# Mutating a minibinder against LexA repressor

The target is the bacterial LexA repressor.

Target sequence: MPLTKRQREILTYLGSYSENHGYAPSFEEIADQFQYNSLATVHEHLSNLERKGYIKRGYNESRAIEILPSEAFQRSVELPLLGTVAAGLPIEQMASGESLCVPDSFLRKSGNHYVLKVRGNSMVDAHIGDGDFVIVNERRSADNGEMVIAMMQGSAATVKKFYRERDGRIRLQPANETMEPIYVHENDISIQGVVVGVLRRY

Starting binder sequence: GPVTQYIELRQLDADEADAIAALLNLSRFVVRKALEAGSPITQVVVRLINEKKDGSRTVFEAIATHDGDDITVTVRRLN

Co-folded model of the target and the binder:
Amino acid sequence: MPLTKRQREILTYLGSYSENHGYAPSFEEIADQFQYNSLATVHEHLSNLERKGYIKRGYNESRAIEILPSEAFQRSVELPLLGTVAAGLPIEQMASGESLCVPDSFLRKSGNHYVLKVRGNSMVDAHIGDGDFVIVNERRSADNGEMVIAMMQGSAATVKKFYRERDGRIRLQPANETMEPIYVHENDISIQGVVVGVLRRY
Amino acid sequence: GPVTQYIELRQLDADEADAIAALLNLSRFVVRKALEAGSPITQVVVRLINEKKDGSRTVFEAIATHDGDDITVTVRRLN
């Protein structure tokens, strides 16, 4: 795979720096070295080097942001805003036509994804306030520890961590440790999906 | 001053490289769409809160700004 002159210079710098310091340079140090005005330019060069098979990126806290392979950094997706949710009420579906941009790394490998807007402050125990958007992977089941949107008693929405107890009951655990969990039988709950992220706009 | 849009993302127990990639990608994407749409928004600030299983949090911030067709992004950890 041919490299441009600039990409060869960057690759040489990465190798040299890592040999001398025992860790990779930061994006800011790369930008300073090559007189770039933008970390996005650095990201594009590193993405090209990685695509061509010359580096493998990862991230740690202080030095080299070792980021995932370039294909993981290439996309944000638009998800449909399908309605609103408020605890204790049915999910309201609305034909808004609106979508939200989210990173594709939030998405699970399978299943449909959509967004719901939160109405009211009744989900504050999960740190989800009025006007927040919840990013949902549509599913009818969940693994222990996952945050779910569930309909209780056939009509009341709730957002809680899901656990299947050894006795067969479902424990819906509030994120606020001071709040009592809710125990239900599997037949008394309908899982609507798993919350994979929360987005707040100001 | 700039017209700024603020976005806060929260994700549970994410790999930090994935979190930084998401921040860079989303901030650049949103400010570019604003530019292409002729929006008055010239700056997008994205904070990503990564909540770990033990309840601790790592917070990252990206600031994407456009001036004409030029887009710059800065990224930092807040804690």

All structures and outcomes here come from prediction, and none has been measured.

## Round 1: p.Arg10Trp

What happens when tryptophan replaces Arg10 in the binder's first strand?

Result: The variant comes out about level with the start, which remains the current lead. Arginine hydrogen-bonds to the backbone of target Ala126 and His127 and rests against His127. Tryptophan gives these up as the pose shifts, but keeps the backbone hydrogen bond and packing with target Val198. Backbone pairing needs no particular side chain, which may explain the tolerance.

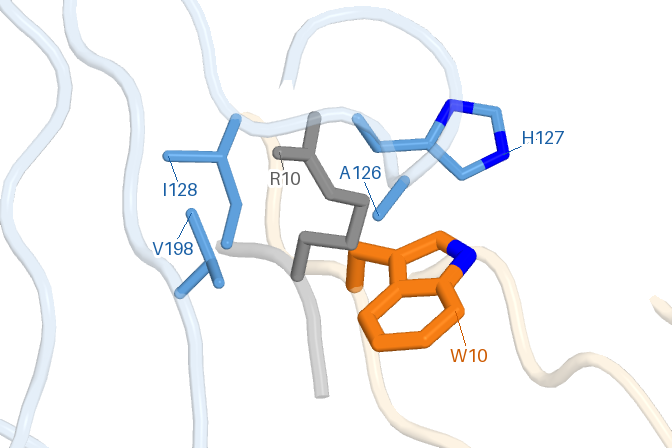
Close-up of p.Arg10Trp, with the old side chain gray, the new one orange, and target Ala126, His127, Ile128 and Val198 blue. Only one of the repeated predictions is pictured each time, with dashes for its possible hydrogen bonds; only those that persist from model to model count as bonds in the text.

## Round 2: p.Leu12Phe

How does phenylalanine compare with Leu12, farther along the same binder strand?

Result: It comes out ahead in the prediction and is carried forward. Leucine has no steady partner, whereas phenylalanine lies against target Met147, Val196, Gly197 and Val198. Its longer, flat side chain plausibly helps by covering this nonpolar strand surface. The pose also shifts, and the gain comes despite a lost salt bridge between binder Lys33 and target Glu78.

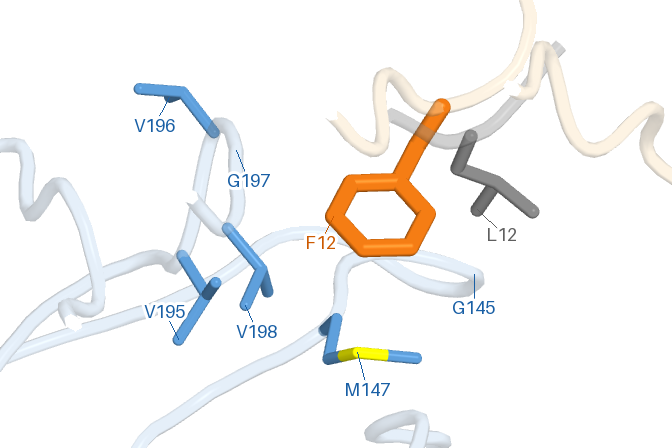
Close-up of p.Leu12Phe with target Met147 and Val195 through Val198.

## Round 3: p.Phe12Val/p.Phe29Met

What if binder position 12 shrinks to valine while Phe29, in the first helix, becomes methionine?

Result: The pair roughly ties with the current lead and is set aside. Valine loses the ring's nonpolar contacts, Met29 meets target Cys101 as Phe29 does, and binder Lys33 regains its bridge to target Glu78. Losses and gains may cancel, but neither mutation is tested alone. In this combination, the design holds its place without a ring at position 12.

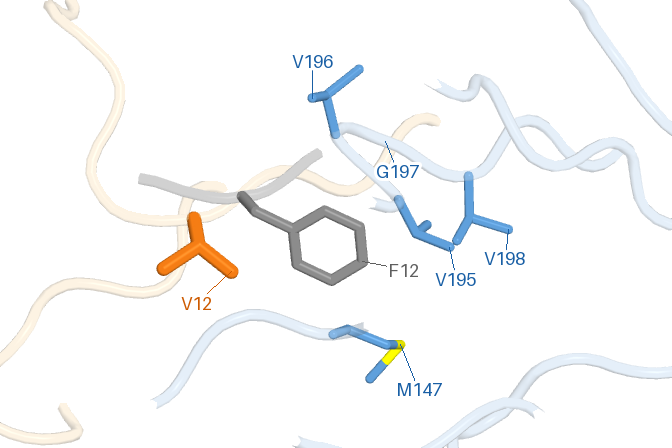
Close-up of p.Phe12Val with target Met147 and Val195 through Val198.

## Round 4: p.Leu26Tyr

What does tyrosine do in place of Leu26 in the binder's first helix?

Result: The prediction puts it far ahead, and it joins Phe12 in the current lead. Leucine reaches only target Pro103, while tyrosine extends across Cys101, Val102 and Pro103 and hydrogen-bonds to the Cys101 backbone. This stretch offers nonpolar surface beside an available backbone group, so a ring tipped with a hydroxyl probably suits both. That seems to outweigh the lost contacts of binder Phe12 with target Val198 and binder Ala22 with target Pro103.

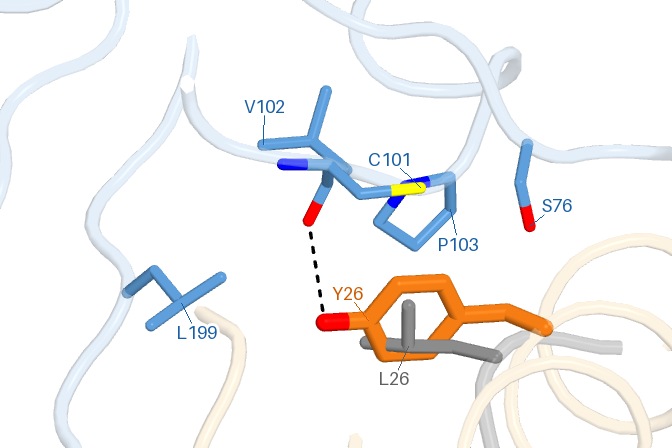
Close-up of p.Leu26Tyr with target Cys101, Val102 and Pro103.

## Round 5: p.Gln11Tyr/p.Ala14Tyr

How does the binder fare with tyrosines at strand position 11 and loop position 14?

Result: This variant falls behind in the prediction, so the current lead stays. Gln11 hydrogen-bonds to target Ser105 and touches Phe106; Tyr11 loses that bond and meets Phe106, Val196 and Gly197. Ala14 only grazes target Ser105, whereas Tyr14 also settles against Phe106. The pose shifts, separating binder Leu9 from target Phe106 and breaking the salt bridge from binder Asp18 to target Arg75. The added bulk may displace useful contacts, though neither tyrosine can be blamed individually.

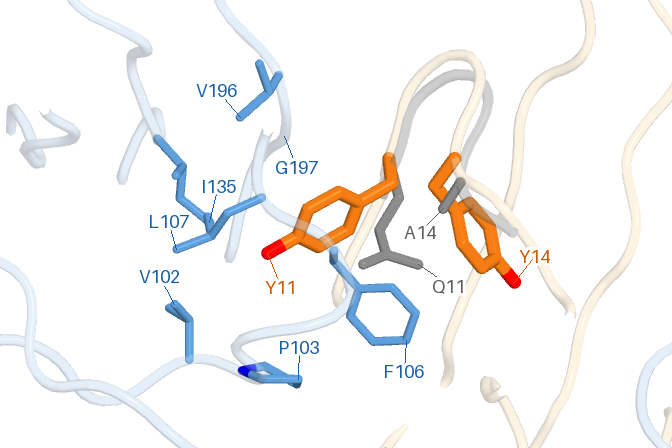
Close-up of p.Gln11Tyr/p.Ala14Tyr, the old binder laid onto the new pose, with target Phe106, Val196 and Gly197.

## Round 6: p.Leu24Arg/p.Phe29Thr

What follows when two nonpolar residues in the binder's first helix become arginine and threonine?

Result: Together they come out ahead in the prediction, and both enter the current lead. Leu24 has no lasting contact, but Arg24 lies against target Glu19, an acidic neighbor that may suit its positive charge. Thr29 only skims target Ser76 and Cys101, which Phe29 covers. Elsewhere, binder Gln11 gains a hydrogen bond to the backbone of target Ser105, and binder Asp18 no longer sits near the like charge of target Asp104. The benefit could be partly indirect, and it belongs to the pair.

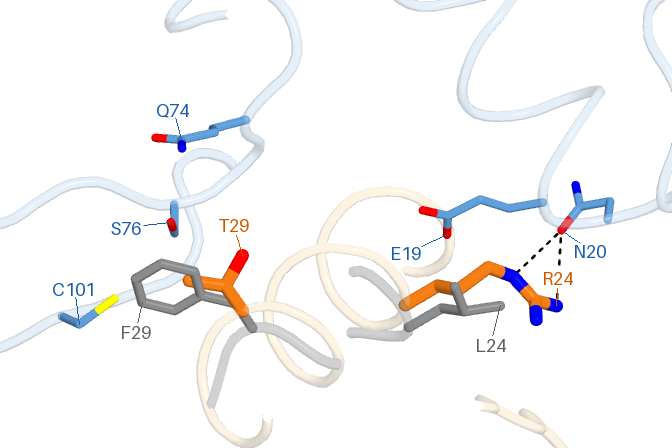
Close-up of p.Leu24Arg/p.Phe29Thr with target Glu19, Ser76 and Cys101.

## Round 7: p.Gln5Glu/p.Asn25Gly

What is the effect of glutamate at binder strand position 5 together with glycine at helix position 25?

Result: The prediction is about even, and neither mutation is kept. Glu5 turns glutamine's faint contact with target Arg201 into a salt bridge. Gly25 loses asparagine's close fit against target Gln74 and Arg75, along with its hydrogen bond to the Arg75 backbone. The changes may offset each other, or both may matter little.

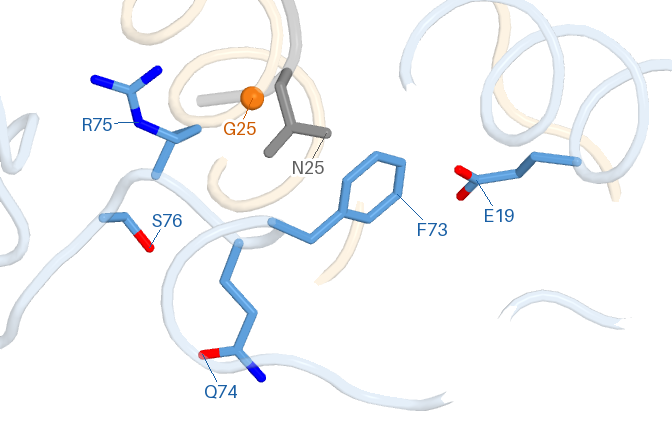
Close-up of p.Asn25Gly with target Gln74, Arg75 and Ser76.

## Round 8: p.Gly1His

How does histidine compare with glycine in the loop that begins the binder?

Result: The two finish about level, leaving the current lead in place. Neither residue holds a contact with the target, so the added ring presumably has nothing to engage.

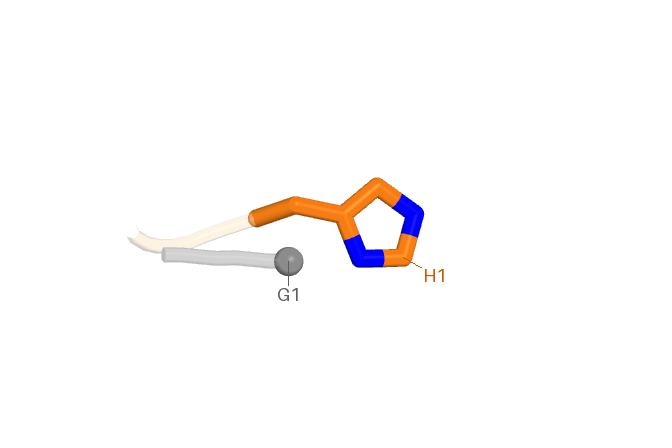
Close-up of p.Gly1His, with no target residue near enough to draw.

## Round 9: p.Tyr6Arg

What happens when arginine replaces Tyr6 in the binder's first strand?

Result: Little changes in the prediction, and Tyr6 stays. Both residues lie against target Tyr202 and hydrogen-bond to it backbone to backbone. Arginine's long side chain can apparently stand in for the ring. A new hydrogen bond from binder Asn25 to target Glu19 brings no evident advantage.

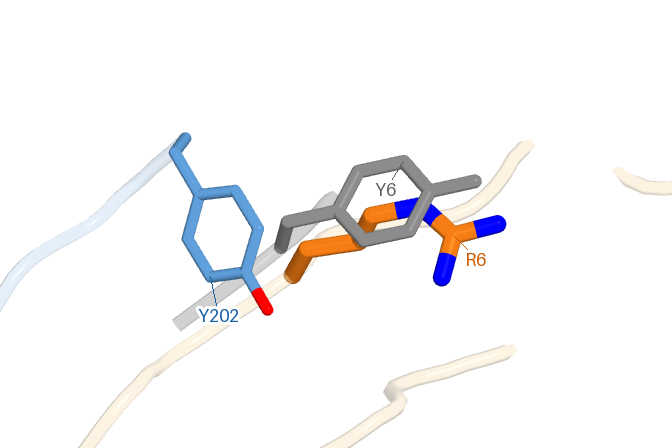
Close-up of p.Tyr6Arg with target Tyr202.

## Round 10: p.Gln5Glu/p.Tyr6Arg

How do these neighboring mutations in the binder strand behave in combination?

Result: They come out roughly even with the current lead and are not carried forward. Glu5 again forms the salt bridge to target Arg201 that glutamine cannot, and Arg6 preserves tyrosine's contacts with target Tyr202. Since Arg6 alone also ties, the bridge appears to add little, perhaps because water competes for the charges.

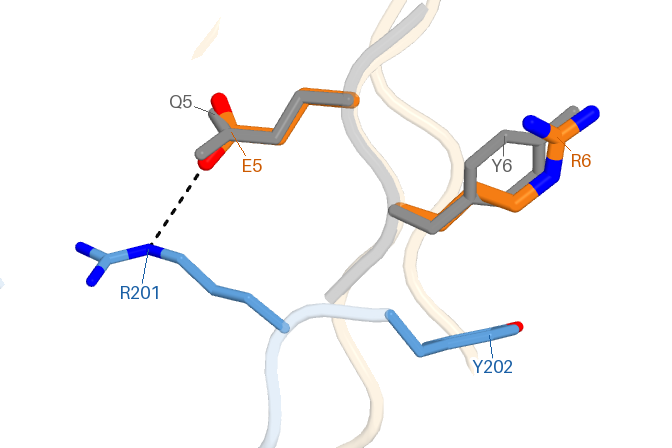
Close-up of p.Gln5Glu/p.Tyr6Arg with target Arg201 and Tyr202.

## Round 11: p.Gln11Met/p.Arg24Tyr

What if the binder takes methionine at strand position 11 and tyrosine at helix position 24?

Result: Neither ahead nor behind in the prediction, the variant leaves the current lead unchanged. Met11 stays against target Ser105 and Phe106 but lacks glutamine's hydrogen bonds to Ser105. Tyr24 only brushes target Glu19, where arginine makes fuller contact. This suggests that neither those bonds nor the positive charge at position 24 is essential.

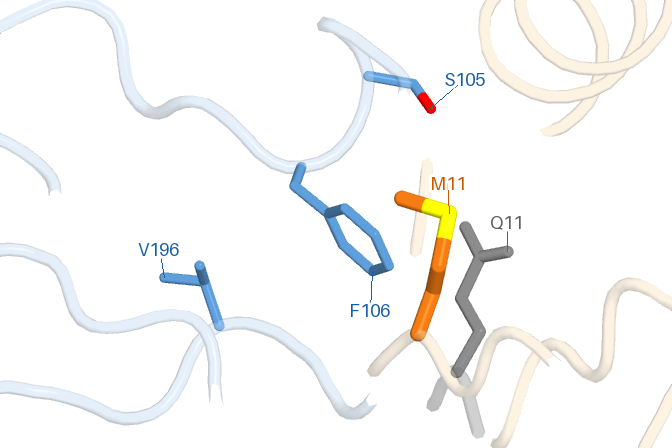
Close-up of p.Gln11Met with target Ser105, Phe106 and Val196.

## Round 12: p.Tyr6Phe

What does removing the hydroxyl from Tyr6 in the binder strand do?

Result: The variant runs level with the current lead, which keeps tyrosine. Phenylalanine retains both the backbone hydrogen bond and the packing with target Tyr202, so the hydroxyl seems dispensable.

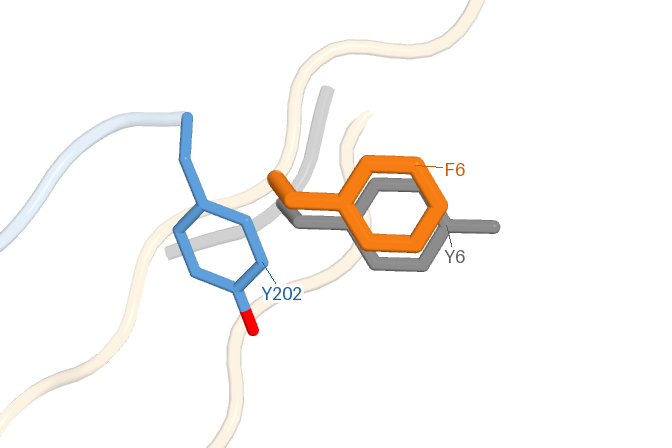
Close-up of p.Tyr6Phe with target Tyr202.

## Round 13: p.Asp18Glu

How does a longer acidic side chain fare at position 18 in the binder's first helix?

Result: It is close to a tie, and Asp18 remains. Either acid forms a salt bridge with target Arg75, and glutamate adds a hydrogen bond to target Ser16. The charge pairing evidently tolerates both lengths, while the extra bond yields no clear predicted gain.

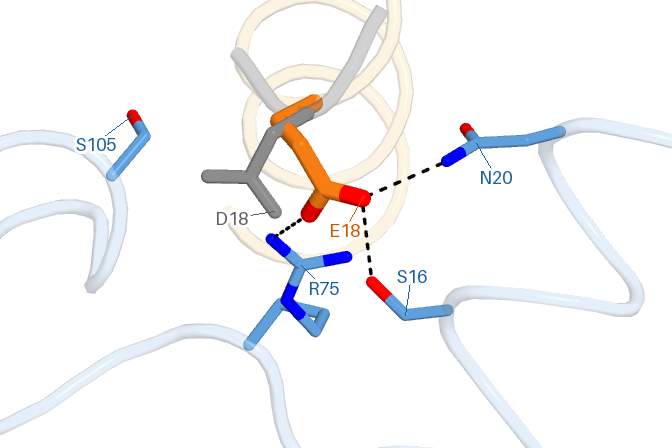
Close-up of p.Asp18Glu with target Ser16 and Arg75.

## Round 14: p.Glu8Asp

How does a shorter acidic side chain fare at position 8 in the binder's first strand?

Result: The prediction places it alongside the current lead, so Glu8 is retained. Both residues pair with target Arg200 through the backbone. Aspartate also touches and hydrogen-bonds to target Tyr202, but binder Arg10 loses packing with target Val198, and binder Gln11 loses some contact with target Ser105. These changes may balance out.

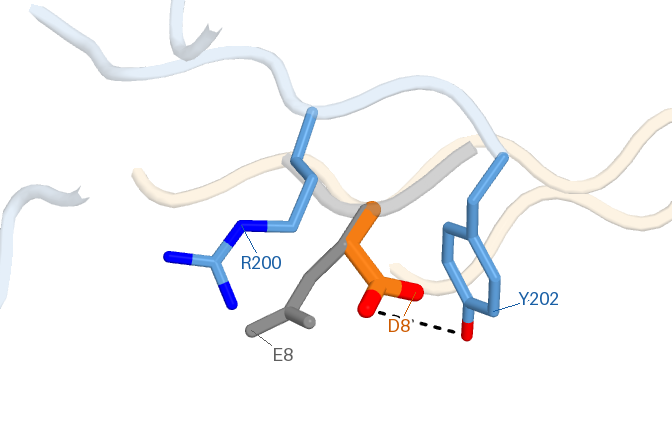
Close-up of p.Glu8Asp with target Arg200 and Tyr202.

## Round 15: p.Lys33Asn

What happens when neutral asparagine replaces Lys33 in the binder's first helix?

Result: The design comes out about level, and the current lead stands. Lysine's salt bridge to target Glu78 disappears, and asparagine finds no regular partner. The bridge therefore seems to contribute little to predicted binding.

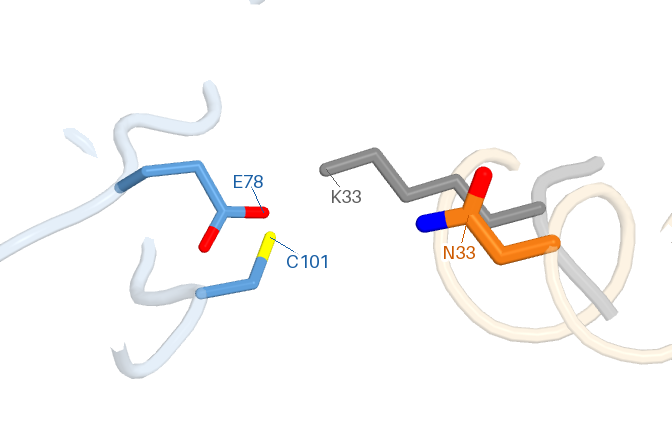
Close-up of p.Lys33Asn with target Glu78 and Cys101.

## The final design: p.Leu12Phe/p.Leu24Arg/p.Leu26Tyr/p.Phe29Thr

The best design overall is the one from round 6. It comes out far ahead of the start, with a confidently predicted interface.

Final binder sequence: GPVTQYIELRQFDADEADAIAALRNYSRTVVRKALEAGSPITQVVVRLINEKKDGSRTVFEAIATHDGDDITVTVRRLN

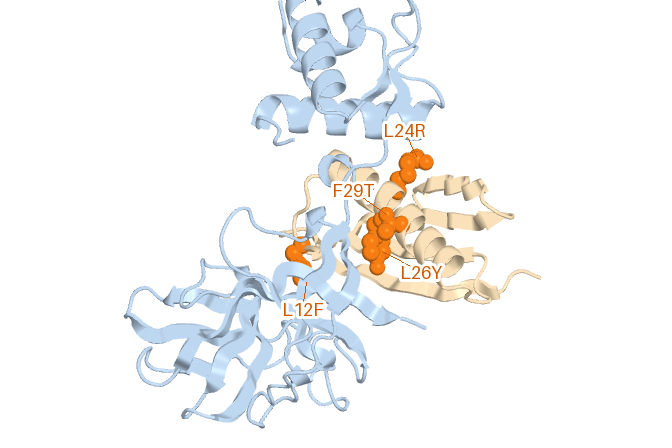
The whole final complex, with the target pale blue, the binder pale orange and the side chains that differ from the start as orange spheres.

## What this target wants from a binder

The predictions favor a binder strand whose positions 6, 8 and 10 pair with the backbone of target Tyr202, Arg200 and Val198. These positions accept every substitution tried. Between them, nonpolar Ile7 and Leu9 meet target Leu199, with Leu9 also reaching Pro103 and Phe106, though neither is varied here.

The clearest predicted preference is tyrosine at binder position 26, covering target Cys101 through Pro103 while hydrogen-bonding to the backbone. Phenylalanine is favored over leucine at binder position 12, beside the nonpolar surface around target Val196, although valine combined with Met29 does about as well. Binder Arg24 and Thr29 are favored as a pair, and either acid at position 18 complements target Arg75.

The predictions argue against placing tyrosines at binder positions 11 and 14 together, where both converge on target Phe106; slimmer glutamine or methionine fits position 11. They give little reward for salt bridges to target Arg201 or Glu78, and favor well-placed aromatic rings that leave the strand pairing and its neighboring nonpolar contacts largely intact.